# Editing an antibody Fv against Streptomyces LprI

The target is a Streptomyces protein containing a lysozyme inhibitor LprI N-terminal domain, and the binder is an antibody Fv.

Target sequence: MTEQEPVLAGMGTASWSAEDGVAYEVALEGINHVVGAYSGLIAQARKAGDSARVDELLAEQSAWSAKRGSLGPEDRAGVDALTAESAQALERLRSTP

Starting design: VH: QVQLQESGAEVMKPGASVKISCKATGYTSTVNIFEWVKQRPGHGLEWIGEINMNSGKIYYNEKFKGKATFTADTSSNTAYMQLSSLTSEDSAVYYCARETLINIYWGQGTTLTVSS VL: DIELTQSPATLSVTPGDSVSLSCRASQSISAVLHWYQQKSHESPRLLIKYAVLSASGIPSRFSGSGSGTDFTLSINSVETEDFGMYFCQQRKSKPYTFGGGTKLEIK

The site is mostly helical, including the target's Arg53 and a stretch from Ala77 to Leu93 that leads into a loop. At the start, the heavy chain gathers around Arg92 and Leu93, while the light chain lies along Ala77 to Gln88.

Binder residues are labelled heavy or light, and unlabelled residues belong to the target. Numbering is sequential along each chain and follows no antibody scheme. All structures and binding effects here are computed predictions, not laboratory measurements. Each trial is compared with the parent sequence, the best design up to that point.

## Light Val32→Ala

The predicted effect of light Val32→Ala on binding is an improvement. In CDR-L1, valine only grazes Ala84 and Gln88, and alanine grazes just Ala84. The larger changes lie elsewhere: heavy Glu50 gains a salt bridge to Arg92, light Ala31 packs against Asp80, and heavy Leu101 leaves Tyr38, Ala89 and Leu93 for Glu60. The smaller side chain may let the Fv settle differently. This variant becomes the parent sequence.

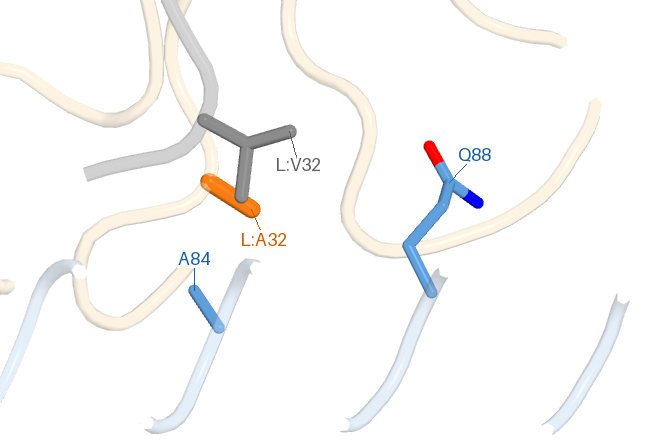
Light Val32→Ala beside Ala84 and Gln88, with the old side chain gray, the new one orange and target residues blue. Dashes in these pictures mark polar contacts in a single prediction; a bond that most other predictions lack is treated as absent in the text.

## Heavy Thr30→Pro

With heavy Thr30→Pro, predicted affinity declines steeply. This CDR-H1 threonine hydrogen-bonds to Arg53 and Glu60, reaches Glu60 through its backbone too, and rests against Leu57 and Leu93. Proline has neither a hydroxyl nor a backbone NH, which may explain why the variant cannot be placed reliably on the target.

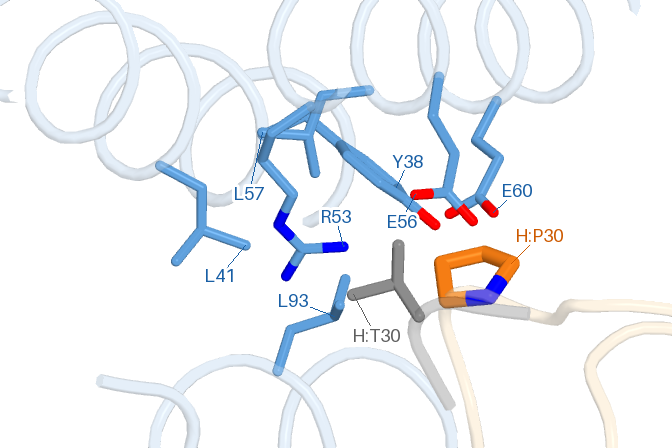
Heavy Thr30→Pro overlaid on the parent's pose, near Arg53, Leu57, Glu60 and Leu93.

## Heavy Glu50→Gln

For the heavy Glu50→Gln variant, modelled binding strength shrinks sharply. The CDR-H2 glutamate forms a salt bridge with Arg92, whereas glutamine keeps no lasting contact with the target. Heavy Leu101 shifts from Glu60 to Ala89, and hydrogen bonds from heavy Thr30 to Arg53 and light Arg91 to Gln88 disappear. The two side chains are nearly the same shape, so charge is probably what matters.

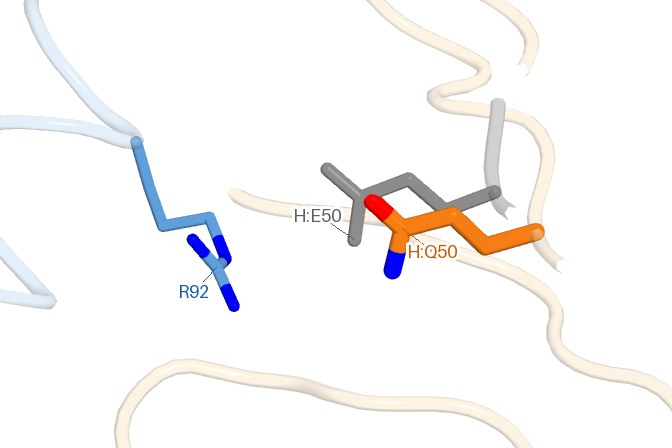
Heavy Glu50→Gln beside Arg92.

## Light Arg91→Ile

Given light Arg91→Ile, the variant is expected to fall far short of the parent sequence, and its binding pose is uncertain. The CDR-L3 arginine sits close to the like charge of Arg92, but it also hydrogen-bonds to Gln88. Isoleucine removes the charge and cannot make that side-chain bond, apparently a poor exchange.

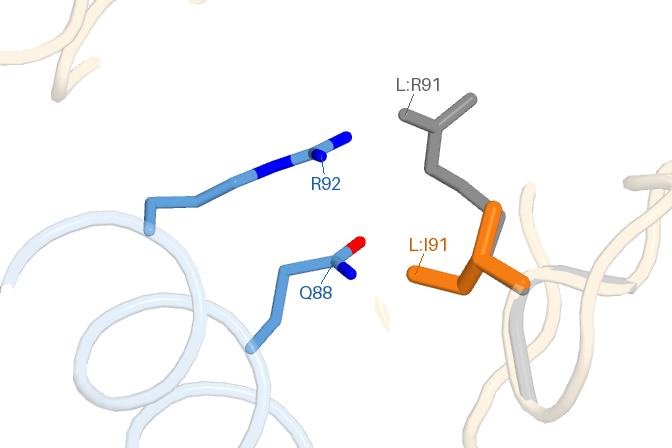
Light Arg91→Ile overlaid on the parent's pose, with Gln88 and Arg92.

## Light Tyr96→Asp

The computed effect of light Tyr96→Asp is a large reduction in binding. Tyrosine hydrogen-bonds to Gln88 from CDR-L3, while aspartate, probably too short to reach, holds no stable contact. Light Arg91 also loses its bond to Gln88, and light Lys94 its salt bridge to Glu91, suggesting that the ring helps position its neighbours.

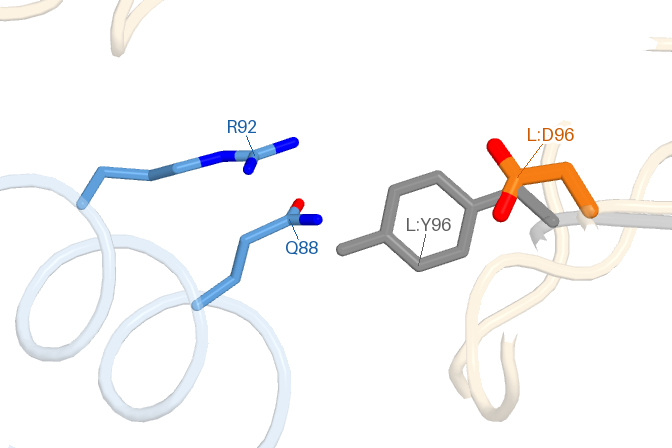
Light Tyr96→Asp near Gln88 and Arg92.

## Heavy Leu101→His

Heavy Leu101→His brings a marked decline in predicted affinity. Leucine in CDR-H3 lies against Glu60, but with histidine no dependable pose emerges. A flat, polar ring may fit poorly where an aliphatic side chain sat, even with an acid nearby.

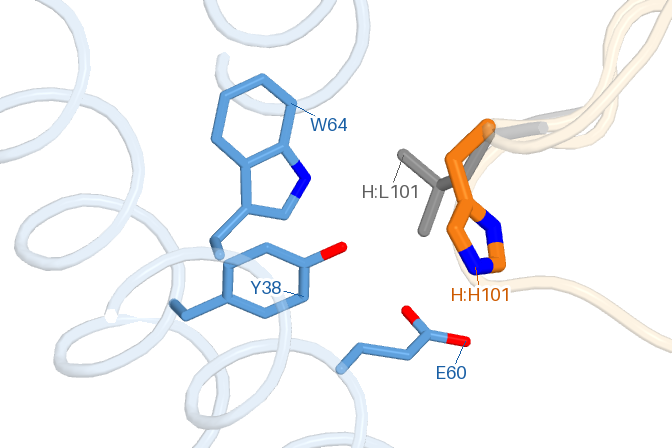
Heavy Leu101→His overlaid on the parent's pose, among Tyr38, Glu60 and Trp64.

## Heavy Val31→Ile

For heavy Val31→Ile, the modelled strength of binding grows. Valine in CDR-H1 packs against Arg92 alone, and isoleucine extends that contact to Ala89 and Leu93. The extra carbon seems to fill spare room on a nonpolar patch. Heavy Leu101 also picks up Trp64, and light Leu53 picks up Leu82. The edit joins light Ala32 in the parent sequence.

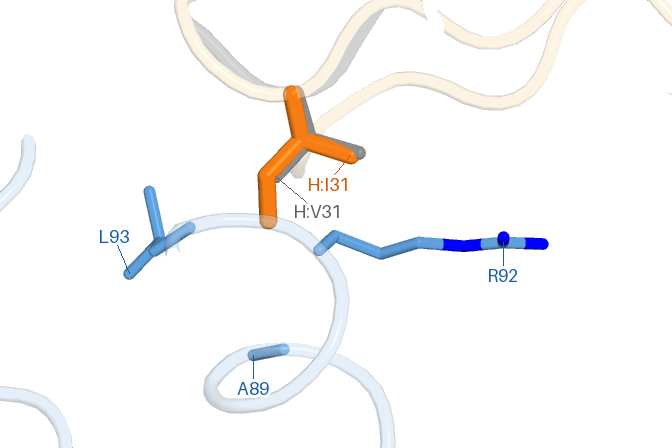
Heavy Val31→Ile with Ala89, Arg92 and Leu93.

## Heavy Ser55→Gly

Given heavy Ser55→Gly, the variant is expected to bind about as well as the parent sequence. The CDR-H2 serine brushes Ser95, and glycine brushes Ser95 and Pro97. Heavy Asn54 gains contact with Thr96 as heavy Thr30 loses Leu93. Little seems to depend on this side chain, and the parent keeps its serine.

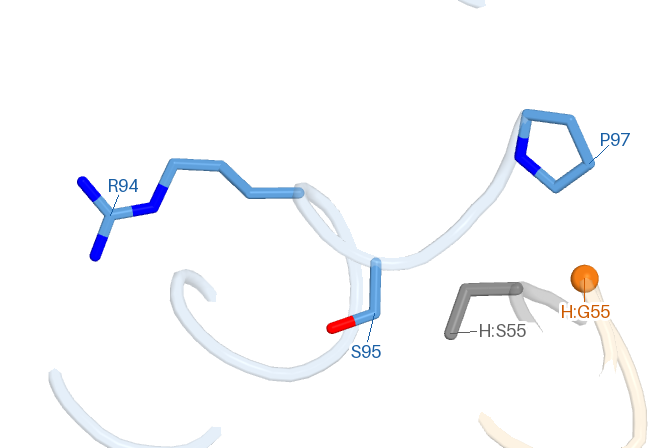
Heavy Ser55→Gly beside Arg94, Ser95 and Pro97.

## Heavy Glu99→Val

The predicted effect of heavy Glu99→Val is a severe loss of binding. This CDR-H3 glutamate makes a salt bridge with Arg92, which short, uncharged valine cannot replace. The variant has no convincing pose, consistent with that bridge anchoring the complex.

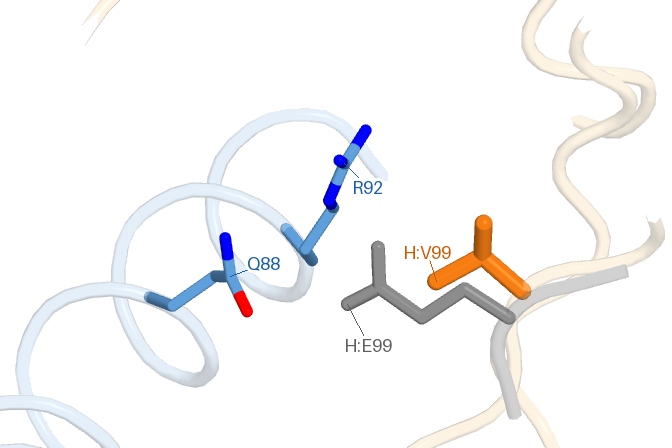
Heavy Glu99→Val overlaid on the parent's pose, with Gln88 and Arg92.

## Heavy Leu101→Met

Heavy Leu101→Met improves predicted affinity over the parent sequence. Both residues pack against Glu60 and Trp64, so the local contacts don't explain the gain. Elsewhere, heavy Glu35 forms a new salt bridge with Arg92. Methionine's flexible, nonpolar chain may allow a closer fit than branched leucine or the histidine ring. The edit is carried forward.

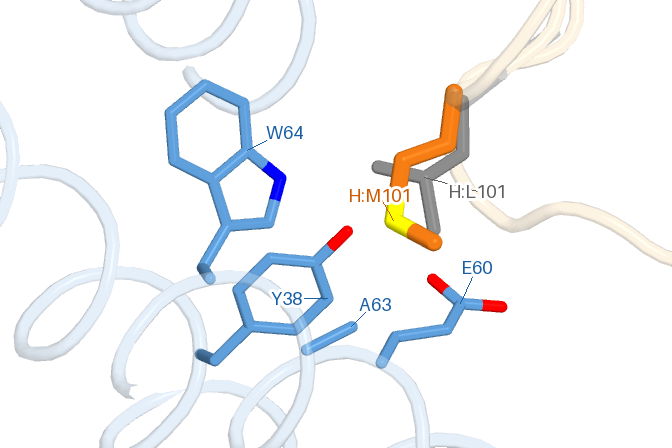
Heavy Leu101→Met among Tyr38, Glu60, Ala63 and Trp64.

## Heavy Glu99→Leu

For the heavy Glu99→Leu variant, computed binding strength drops a long way. Leucine packs against Arg92 where glutamate formed a salt bridge. Heavy Glu35 and heavy Glu50 lose their bridges to Arg92 as well, and heavy Asn52 loses its hydrogen bond to that residue's backbone. Light Tyr50 and the backbone of light Arg91 gain contacts with Gln88, but light Lys49 nears the like-charged Lys67. Nonpolar packing appears unable to hold the network around Arg92 together.

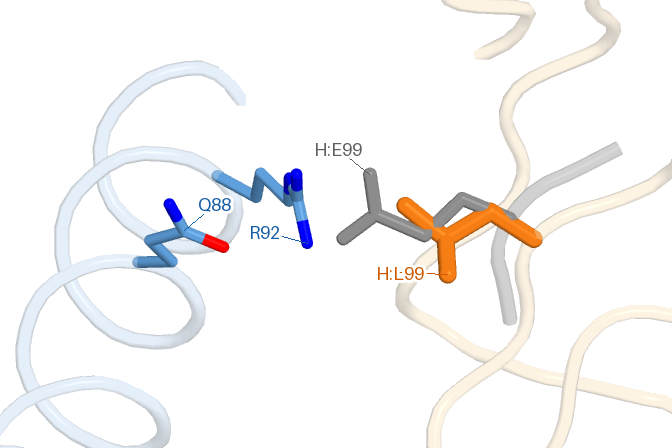
Heavy Glu99→Leu beside Gln88 and Arg92.

## Heavy Thr28→Ser

Given heavy Thr28→Ser, the variant is expected to roughly equal the parent sequence. Threonine in CDR-H1 skims Glu56 and Glu60, while serine hydrogen-bonds to Glu56. A bond at the rim of an interface competes with water, which may be why it adds so little. The edit is not kept.

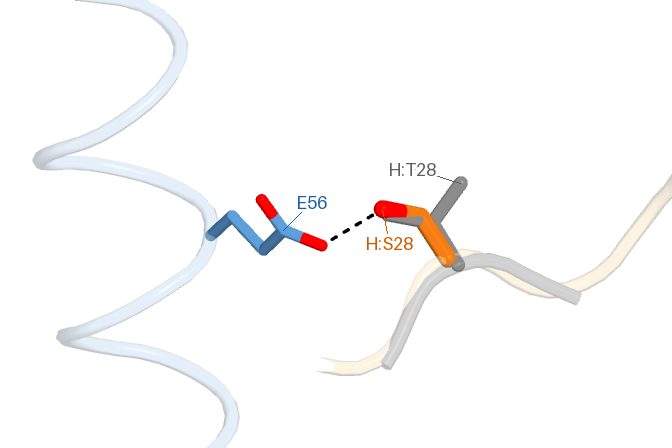
Heavy Thr28→Ser beside Glu56.

## Heavy Ile33→Thr

The modelled effect of heavy Ile33→Thr on binding is a large reduction, with the pose left in doubt. The CDR-H1 isoleucine packs against Arg92. Arginine offers a hydrocarbon stem as well as a charged tip, and the smaller, polar threonine probably supports it less well.

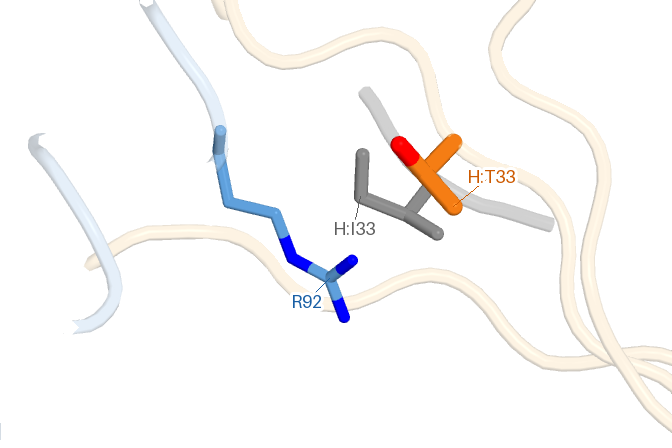
Heavy Ile33→Thr overlaid on the parent's pose, beside Arg92.

## Heavy Glu99→Asp

With heavy Glu99→Asp, predicted affinity falls far below the parent's. Aspartate keeps the charge that pairs with Arg92 but is one carbon shorter, and it yields no reliable pose. Taken with valine and leucine, this suggests the position needs both glutamate's charge and its reach.

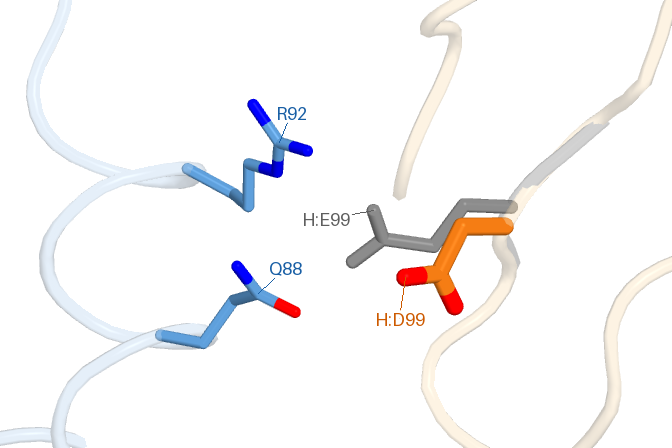
Heavy Glu99→Asp overlaid on the parent's pose, with Gln88 and Arg92.

## Light Arg91→Asn

For light Arg91→Asn, the expected strength of binding shrinks greatly, and the pose is again uncertain. Asparagine removes the like charge near Arg92 and can form hydrogen bonds, but it may be too short to take over the one to Gln88. Both this result and the isoleucine one point to a need for arginine's long, polar side chain.

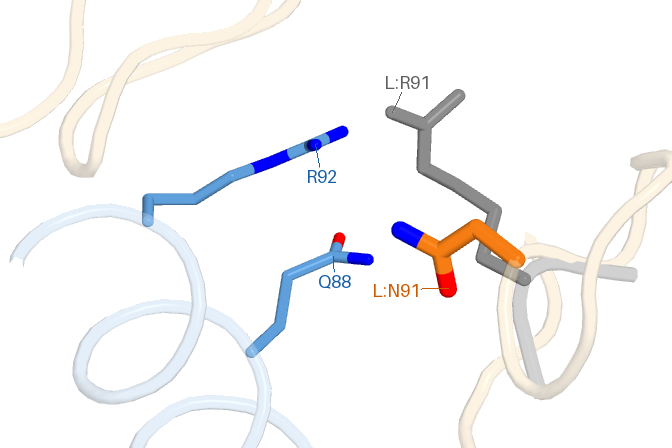
Light Arg91→Asn overlaid on the parent's pose, with Gln88 and Arg92.

## Heavy Ile31→Tyr

Given heavy Ile31→Tyr, the variant is expected to bind much less well than the parent sequence. Isoleucine nestles against Ala89, Arg92 and Leu93, whereas tyrosine gives no trustworthy placement. The space that welcomed one carbon more than valine probably cannot take an aromatic ring.

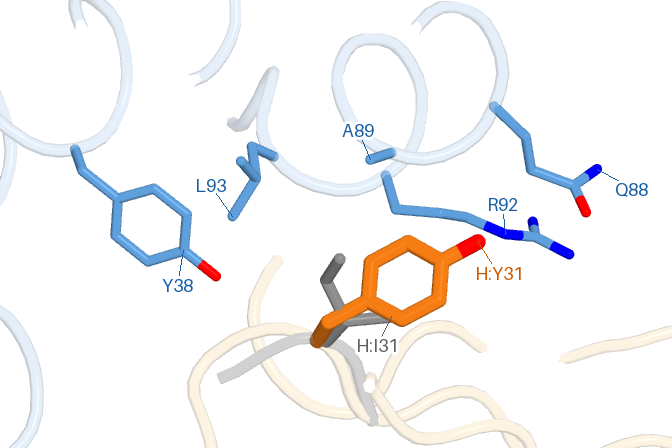
Heavy Ile31→Tyr overlaid on the parent's pose, among Tyr38, Ala89, Arg92 and Leu93.

## Heavy Ser29→Pro

The predicted effect of heavy Ser29→Pro is a steep reduction in binding. Serine and proline alike make only glancing contact with Glu60, so the cause is likely a change in the shape of CDR-H1. Heavy Thr30 trades its hydrogen bond to Arg53 for packing against Tyr38. Bonds from heavy Asn52 to the Arg92 backbone and light Arg91 to Gln88 also go, and light Lys49 approaches the like-charged Lys67.

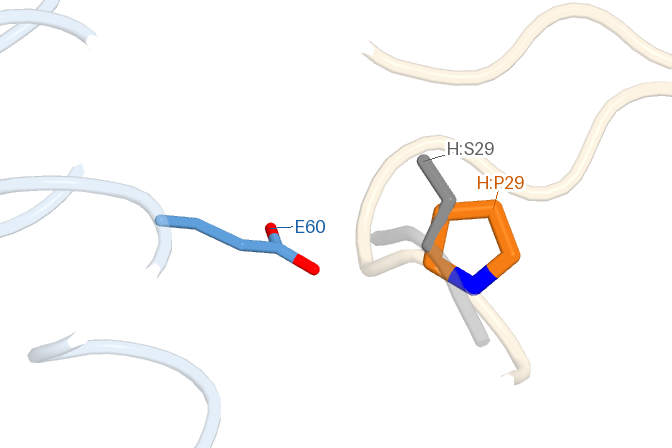
Heavy Ser29→Pro beside Glu60.

## The resulting design

The best design overall carries light Val32→Ala + heavy Val31→Ile + heavy Leu101→Met. It is predicted to bind far better than the starting design, and its interface is modelled with confidence.

Final design: VH: QVQLQESGAEVMKPGASVKISCKATGYTSTINIFEWVKQRPGHGLEWIGEINMNSGKIYYNEKFKGKATFTADTSSNTAYMQLSSLTSEDSAVYYCARETMINIYWGQGTTLTVSS VL: DIELTQSPATLSVTPGDSVSLSCRASQSISAALHWYQQKSHESPRLLIKYAVLSASGIPSRFSGSGSGTDFTLSINSVETEDFGMYFCQQRKSKPYTFGGGTKLEIK

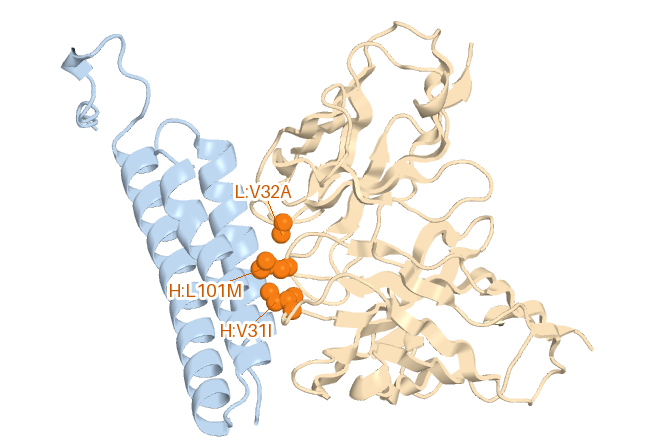
The whole final complex, with the target pale blue, the binder pale orange and side chains that differ from the start as orange spheres.

## What this target wants from a binder

Above all, the predictions favor an acidic cradle for Arg92, formed by heavy Glu35, heavy Glu50 and heavy Glu99, with heavy Ile33 packed alongside. Gln88 takes hydrogen bonds from long polar side chains: light Tyr50, light Arg91 and light Tyr96. Heavy Thr30 supplies the bonds to Arg53 and Glu60, while light Lys49 and light Lys94, both untested, pair with Glu85 and Glu91.

The predicted gains come from modest nonpolar adjustments: a small residue at light 32, isoleucine at heavy 31 against Ala89 and Leu93, and flexible methionine at heavy 101 against Glu60 and Trp64. Heavy 28 and heavy 55 tolerate the small changes tried.

The predictions argue against neutralizing heavy Glu50 or heavy Glu99, and against shortening heavy Glu99, heavy Ile33 or light Tyr96. They also disfavor rings at heavy 31 and heavy 101, proline at heavy 29 or heavy 30, and replacing light Arg91 just because it sits near another positive charge.